Interviewer: The binder covers a patch of helices and loops on ribonuclease VapC from Planctomycetota. What is that surface like?

The target is: MSDVVVDSSVVAKWFAPEPNSVKARRLLKDVPAAGDRLVILDLAFAEVANAIWNKHRRKLMTRAEAEGSIANLLNSPLHAESAARLLKSAFEIAVKYDRAVYDAMFVALAHDLGIKGVTADEPLYNTTHADFPQIMLLRNWP

The starting nanobody, numbered sequentially along its chain, is: QVQLQESGGGLVQAGGSLRLSCAASGNTNGTLNMGWYRQAPGKEREFVAAILIFDITAYADSVKGRFTISRDNAKNTVYLQMNSLKPEDTAVYYCASLRYGYWGQGTQVTVSS

Designer: The target's helical W14 and L28 and neighbouring F15 offer hydrophobic surface, flanked by R25, K29, P32 and A33. Nearby, N72 through P77 present polar side chains and backbone. Computation supplies every structure here, and every verdict on whether binding rises, falls or holds; nothing is measured.

Interviewer: Each candidate is compared with the best so far, the working design. What does the binder swap F54H do?

Designer: F54, in CDR2, lies against the target's W14, F15, R25, L28 and N72. The candidate is predicted to bind far more weakly, with no reliable placement. Histidine keeps a ring but is probably too polar for this largely hydrophobic spot.

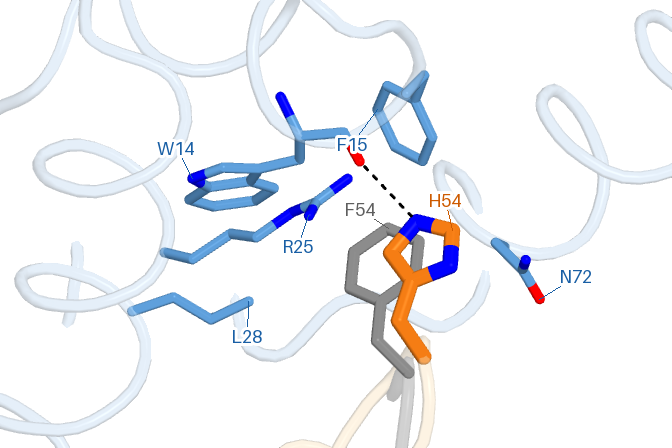
F54H near target W14, F15, R25, L28 and N72, with the old side chain gray, the new one orange and target residues blue. Only one of the repeated predictions is pictured each time, with dashes for its possible hydrogen bonds; only those that persist from model to model count as bonds in the text.

Interviewer: And A58M?

Designer: This CDR2 alanine touches the target's K29. Predicted binding is far weaker, and the complex becomes uncertain. There may be too little room for methionine beside that helix.

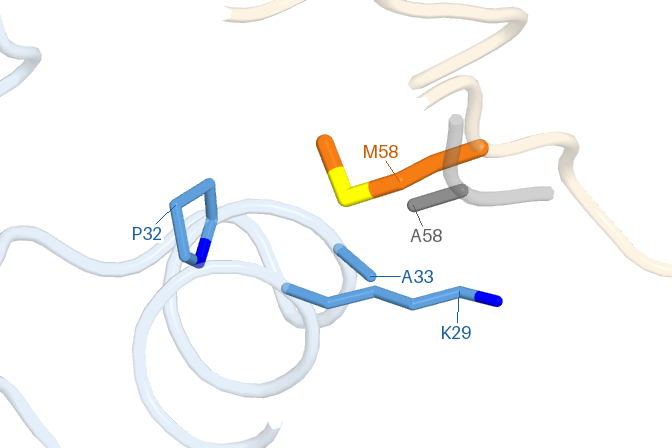
A58M with target K29, P32 and A33.

Interviewer: What about L52G?

Designer: L52, also in CDR2, rests on the target's L28 and P32. With glycine, the nanobody is predicted to bind far more weakly and has no dependable position. Removing the side chain likely sacrifices hydrophobic contact and loosens the loop.

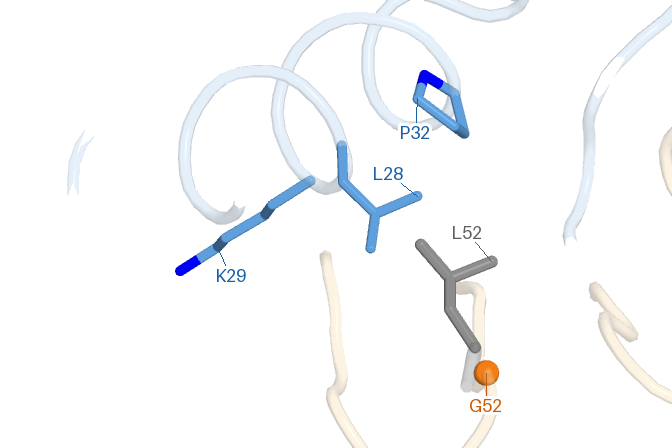
L52G, laid onto the earlier design's pose, with target L28, K29 and P32.

Interviewer: How does L32S+A58S+R99K fare?

Designer: L32 in CDR1 touches the target's N75, A58 touches K29, and R99 in CDR3 hydrogen-bonds to the backbone of L74. This candidate is predicted to bind more tightly and becomes the working design. S32 only grazes N75, S58 stays against K29, and K99 bonds to the backbone of both L74 and S76 while contacting P77. Lysine's amine may suit those carbonyls, but the swaps come together, so none can take the credit.

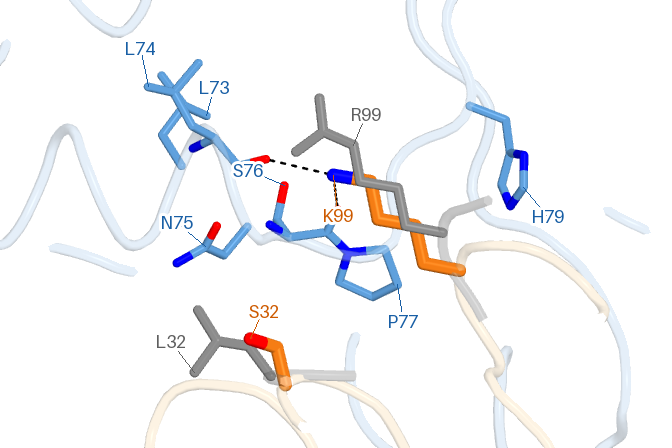
R99K and L32S with target L74, N75, S76 and P77.

Interviewer: From there, what does S58Q do?

Designer: The new serine sits against the target's K29. Glutamine is predicted to bind far more weakly, without a trustworthy pose. Since both polar glutamine and nonpolar methionine fare poorly, size looks like the problem.

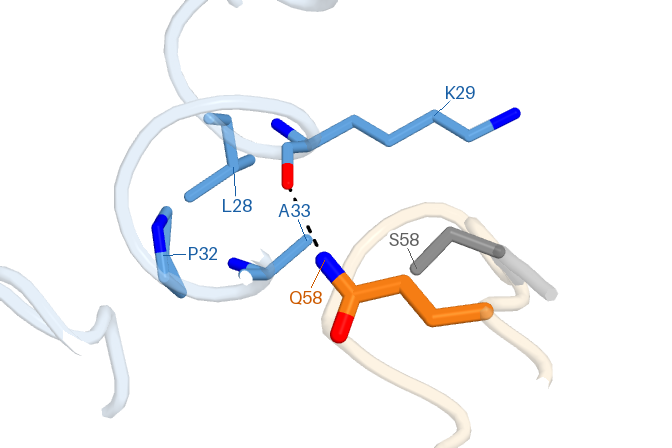
S58Q with target L28, K29, P32 and A33.

Interviewer: And I56Q?

Designer: I56 in CDR2 spans the target's R25, L28 and K29. The prediction is much weaker binding, with the placement unresolved. Arginine and lysine have hydrocarbon stems beneath their charged tips, which isoleucine probably covers better than an amide can.

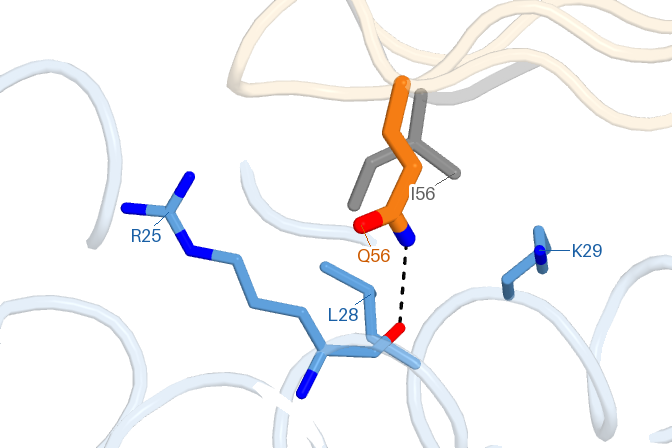
I56Q with target R25, L28 and K29.

Interviewer: What happens with S32N+I53F+K99R?

Designer: S32 brushes the target's N75, and K99 holds the L74 and S76 backbone. I53, in CDR2, nestles among W14, L28, N75, S76 and P77. The combination is predicted to bind far more weakly, and no convincing complex emerges. Phenylalanine might crowd that niche, though the other swaps could contribute.

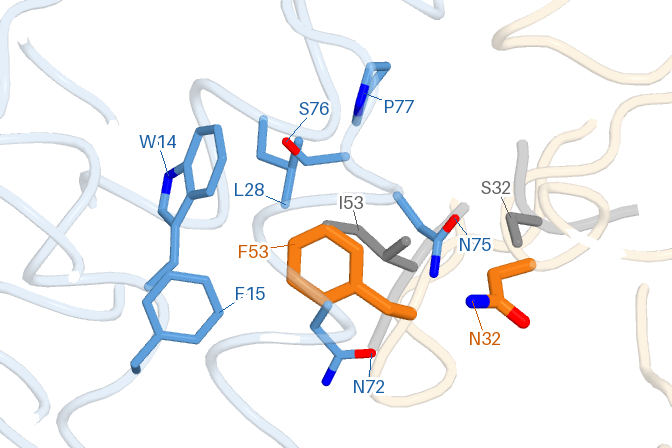
I53F and S32N with target W14, L28, N75, S76 and P77.

Interviewer: How about N29Q?

Designer: The binder's N29, in CDR1, touches and hydrogen-bonds to the target's N75. Predicted binding is about the same, so the working design keeps asparagine. Glutamine makes the same contacts, suggesting that this spot accommodates an amide of either length.

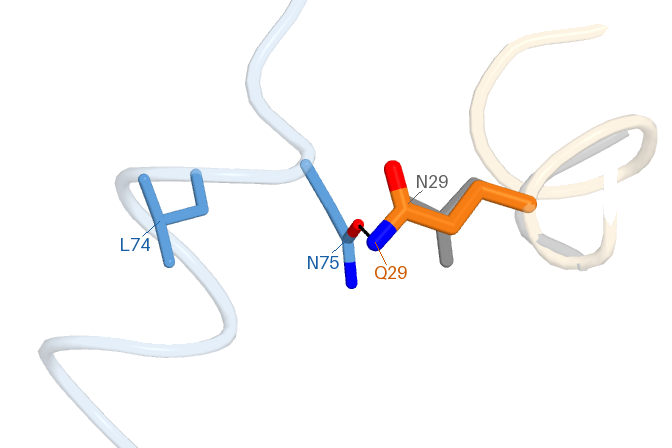
N29Q with target L74 and N75.

Interviewer: What does I53S do?

Designer: It replaces the isoleucine lodged between the target's W14, L28 and N75 to P77. This candidate is predicted to bind far more weakly, its position left in doubt. Small, polar serine presumably leaves the hydrophobic niche unfilled.

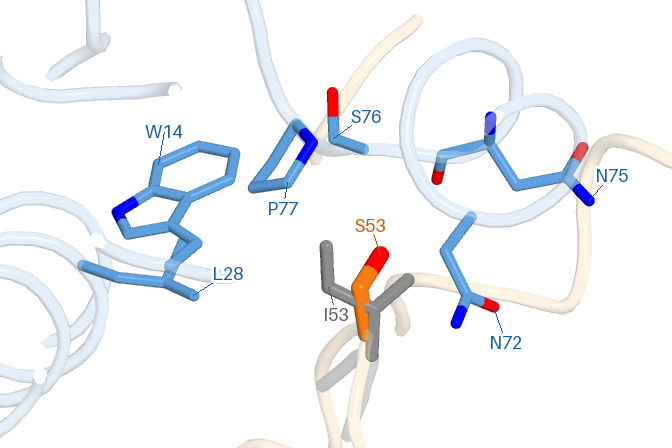
I53S with target W14, L28, N75, S76 and P77.

Interviewer: And S58R?

Designer: Again the starting point is serine touching the target's K29. Binding is predicted to be far weaker, with no settled pose. Repulsion from K29 is possible, but bulk would account for methionine, glutamine and arginine alike.

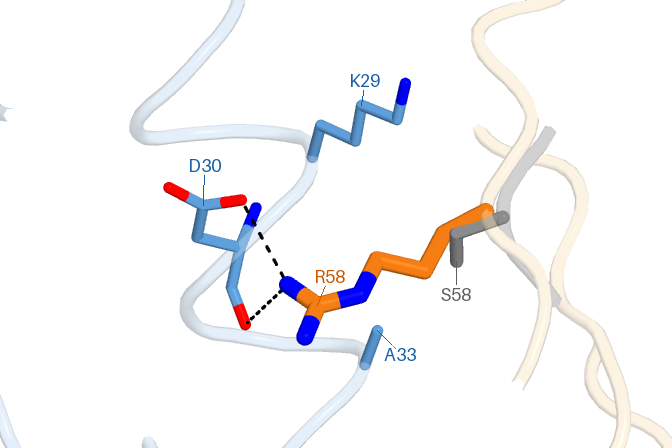
S58R with target K29, D30 and A33.

Interviewer: What about G101W?

Designer: G101, in CDR3, has no lasting contact with the target. With tryptophan, the nanobody is predicted to bind more tightly, and this is now the working design. The ring lies across the target's P32, G35, D36 and R37, probably helping by covering unused surface.

Other contacts shift too. The binder's framework Y37 gains a hydrogen bond to the P32 backbone, L98 reaches P32, and L52 reaches K29. Meanwhile, the binder's N29 eases away from N75, and I56 leaves L28.

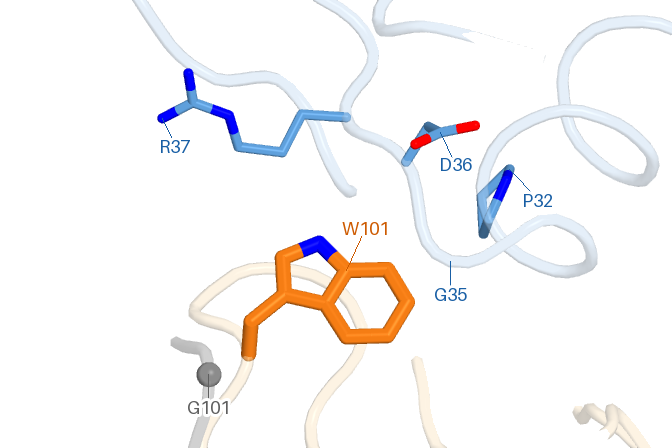
G101W with target P32, G35, D36 and R37.

Interviewer: How does F54L fare on that background?

Designer: The phenylalanine contacts the target's W14, F15, R25, L28 and N72. Tighter binding is predicted, so leucine joins the working design. L54 keeps W14, F15 and N72, gives up R25 and L28, and adds a hydrogen bond from its backbone to N72. The binder's I53 also loses P77. A smaller side chain that stays hydrophobic, unlike histidine, may let the loop settle into that bond.

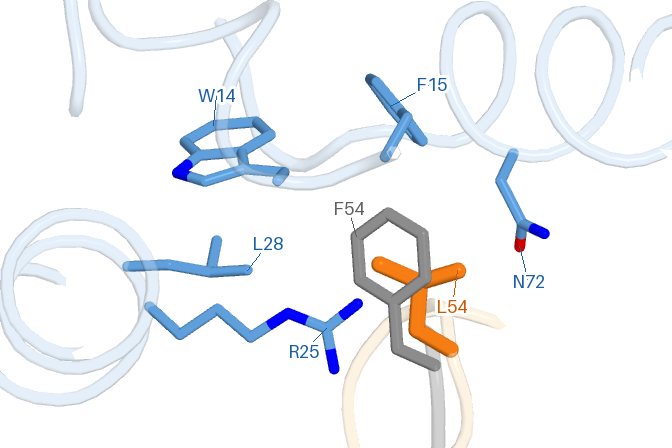
F54L with target W14, F15, R25, L28 and N72.

Interviewer: What comes of L52F+I56W+L98P?

Designer: L52 now touches the target's L28 and K29, I56 touches R25 and K29, and L98 in CDR3 touches P32. The candidate is predicted to bind far more weakly and lacks a reliable pose. The larger rings could crowd the helix, or proline could distort CDR3; these effects can't be separated.

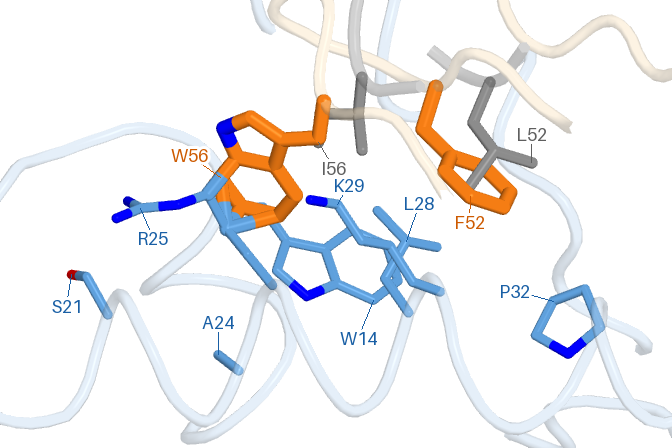
I56W and L52F with target R25, L28, K29 and P32.

Interviewer: And N29E+L52T+I56K?

Designer: The binder's N29 only skims the target's N75, while L52 and I56 together cover R25, L28 and K29. Much weaker binding is predicted, with no clear placement. Threonine offers less hydrophobic surface, and lysine brings positive charge toward R25 and K29. Both are plausible causes, but neither is isolated.

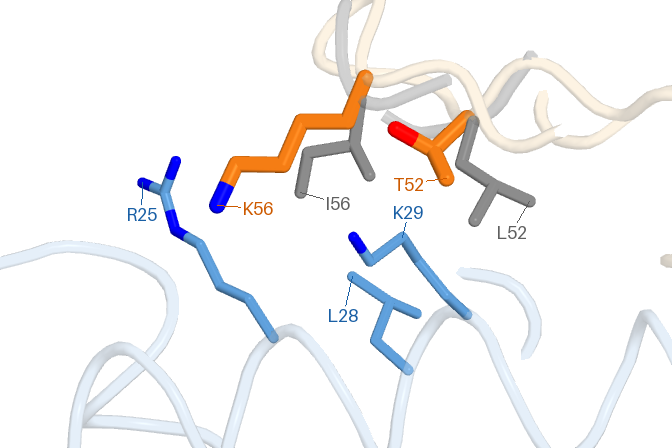
I56K and L52T, laid onto the earlier design's pose, with target R25, L28 and K29.

Interviewer: What about N33Y+L54I+K99E?

Designer: N33 in CDR1 bonds to the target's N75 backbone and touches P77. L54 meets W14, F15 and N72, and K99 bonds to the L74 and S76 backbone. This candidate is predicted to bind far more weakly, and its pose is uncertain. Glutamate can't donate hydrogen bonds to carbonyls, tyrosine may be too large, and isoleucine branches differently from leucine. Any of these could matter.

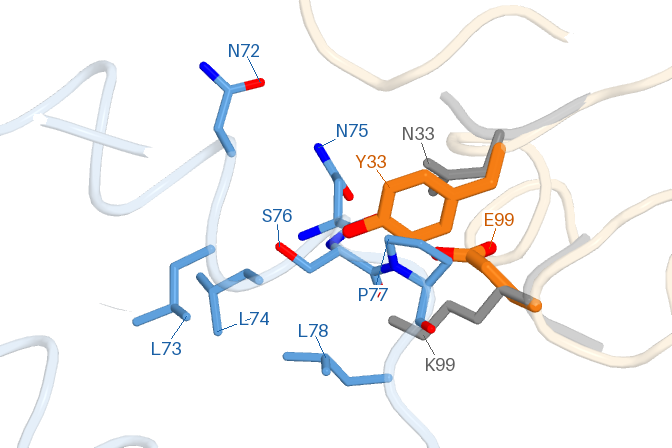
K99E and N33Y, laid onto the earlier design's pose, with target L74, N75, S76 and P77.

Interviewer: What does I53S do in the present working design?

Designer: Here I53 touches the target's W14, L28, N72, N75 and S76. Once more, serine is predicted to bind far more weakly. This time there is a pose to read: S53 retains only N75, while the binder's L52 loses K29 and K99 loses some contact with S76. That supports the idea that isoleucine anchors the loop against W14 and L28.

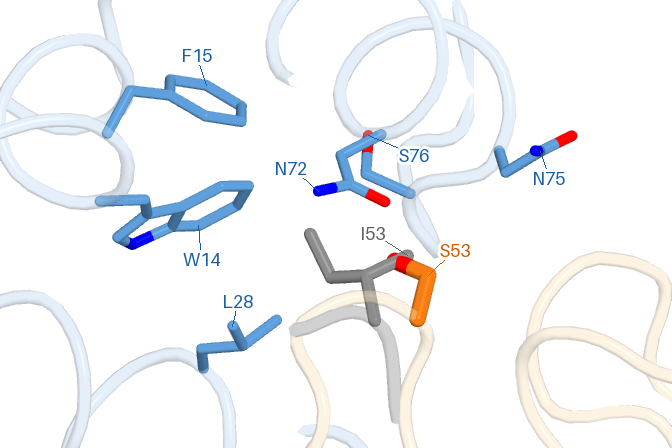
I53S with target W14, L28, N72, N75 and S76.

Interviewer: And S32Y?

Designer: S32 rests against the target's N75. Predicted binding is essentially unchanged, and serine stays. Tyrosine also touches N75, but K99 loses its backbone hydrogen bonds and its contact with S76. The contacts don't explain why that costs so little, which cautions against treating those bonds as essential.

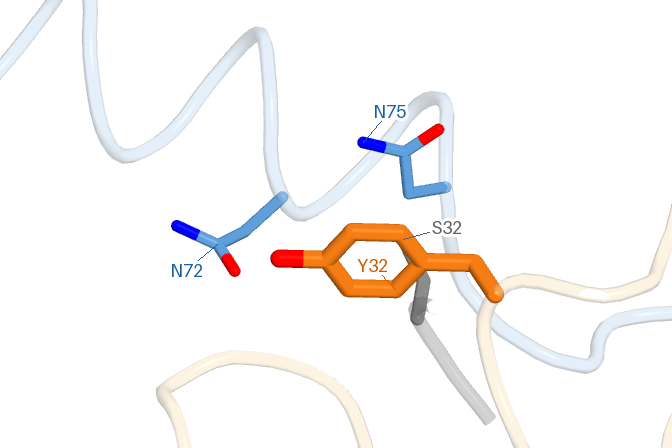
S32Y with target N72 and N75.

Interviewer: Which design is best overall?

Designer: The one carrying L32S+F54L+A58S+R99K+G101W. It is predicted to bind far more tightly than the start, with a confidently modelled interface.

Its sequence is: QVQLQESGGGLVQAGGSLRLSCAASGNTNGTSNMGWYRQAPGKEREFVAAILILDITSYADSVKGRFTISRDNAKNTVYLQMNSLKPEDTAVYYCASLKYWYWGQGTQVTVSS

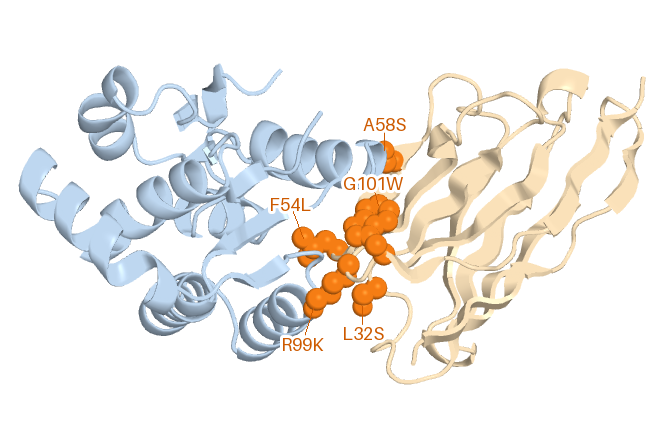
The whole final complex, with the target pale blue, the binder pale orange and side chains that differ from the start as orange spheres.

Interviewer: So what does this target want from a binder?

Designer: The predictions favor a hydrophobic CDR2: leucine at 52 and isoleucine at 56 along the target's R25 to K29 helix, isoleucine at 53 against W14 and L28, and leucine at 54 by W14, F15 and N72. They favor a small residue at 58, alanine or serine, and tryptophan at 101 over the target's P32 to R37.

The binder's N33 and K99 supply hydrogen bonds to the target's L74 to S76 backbone, though their individual value is unresolved. Binder positions 29 and 32 tolerate some variation. The clearest things to avoid are long side chains at 58, stripping the side chain from 52, and polar replacements at 53, 54 or 56.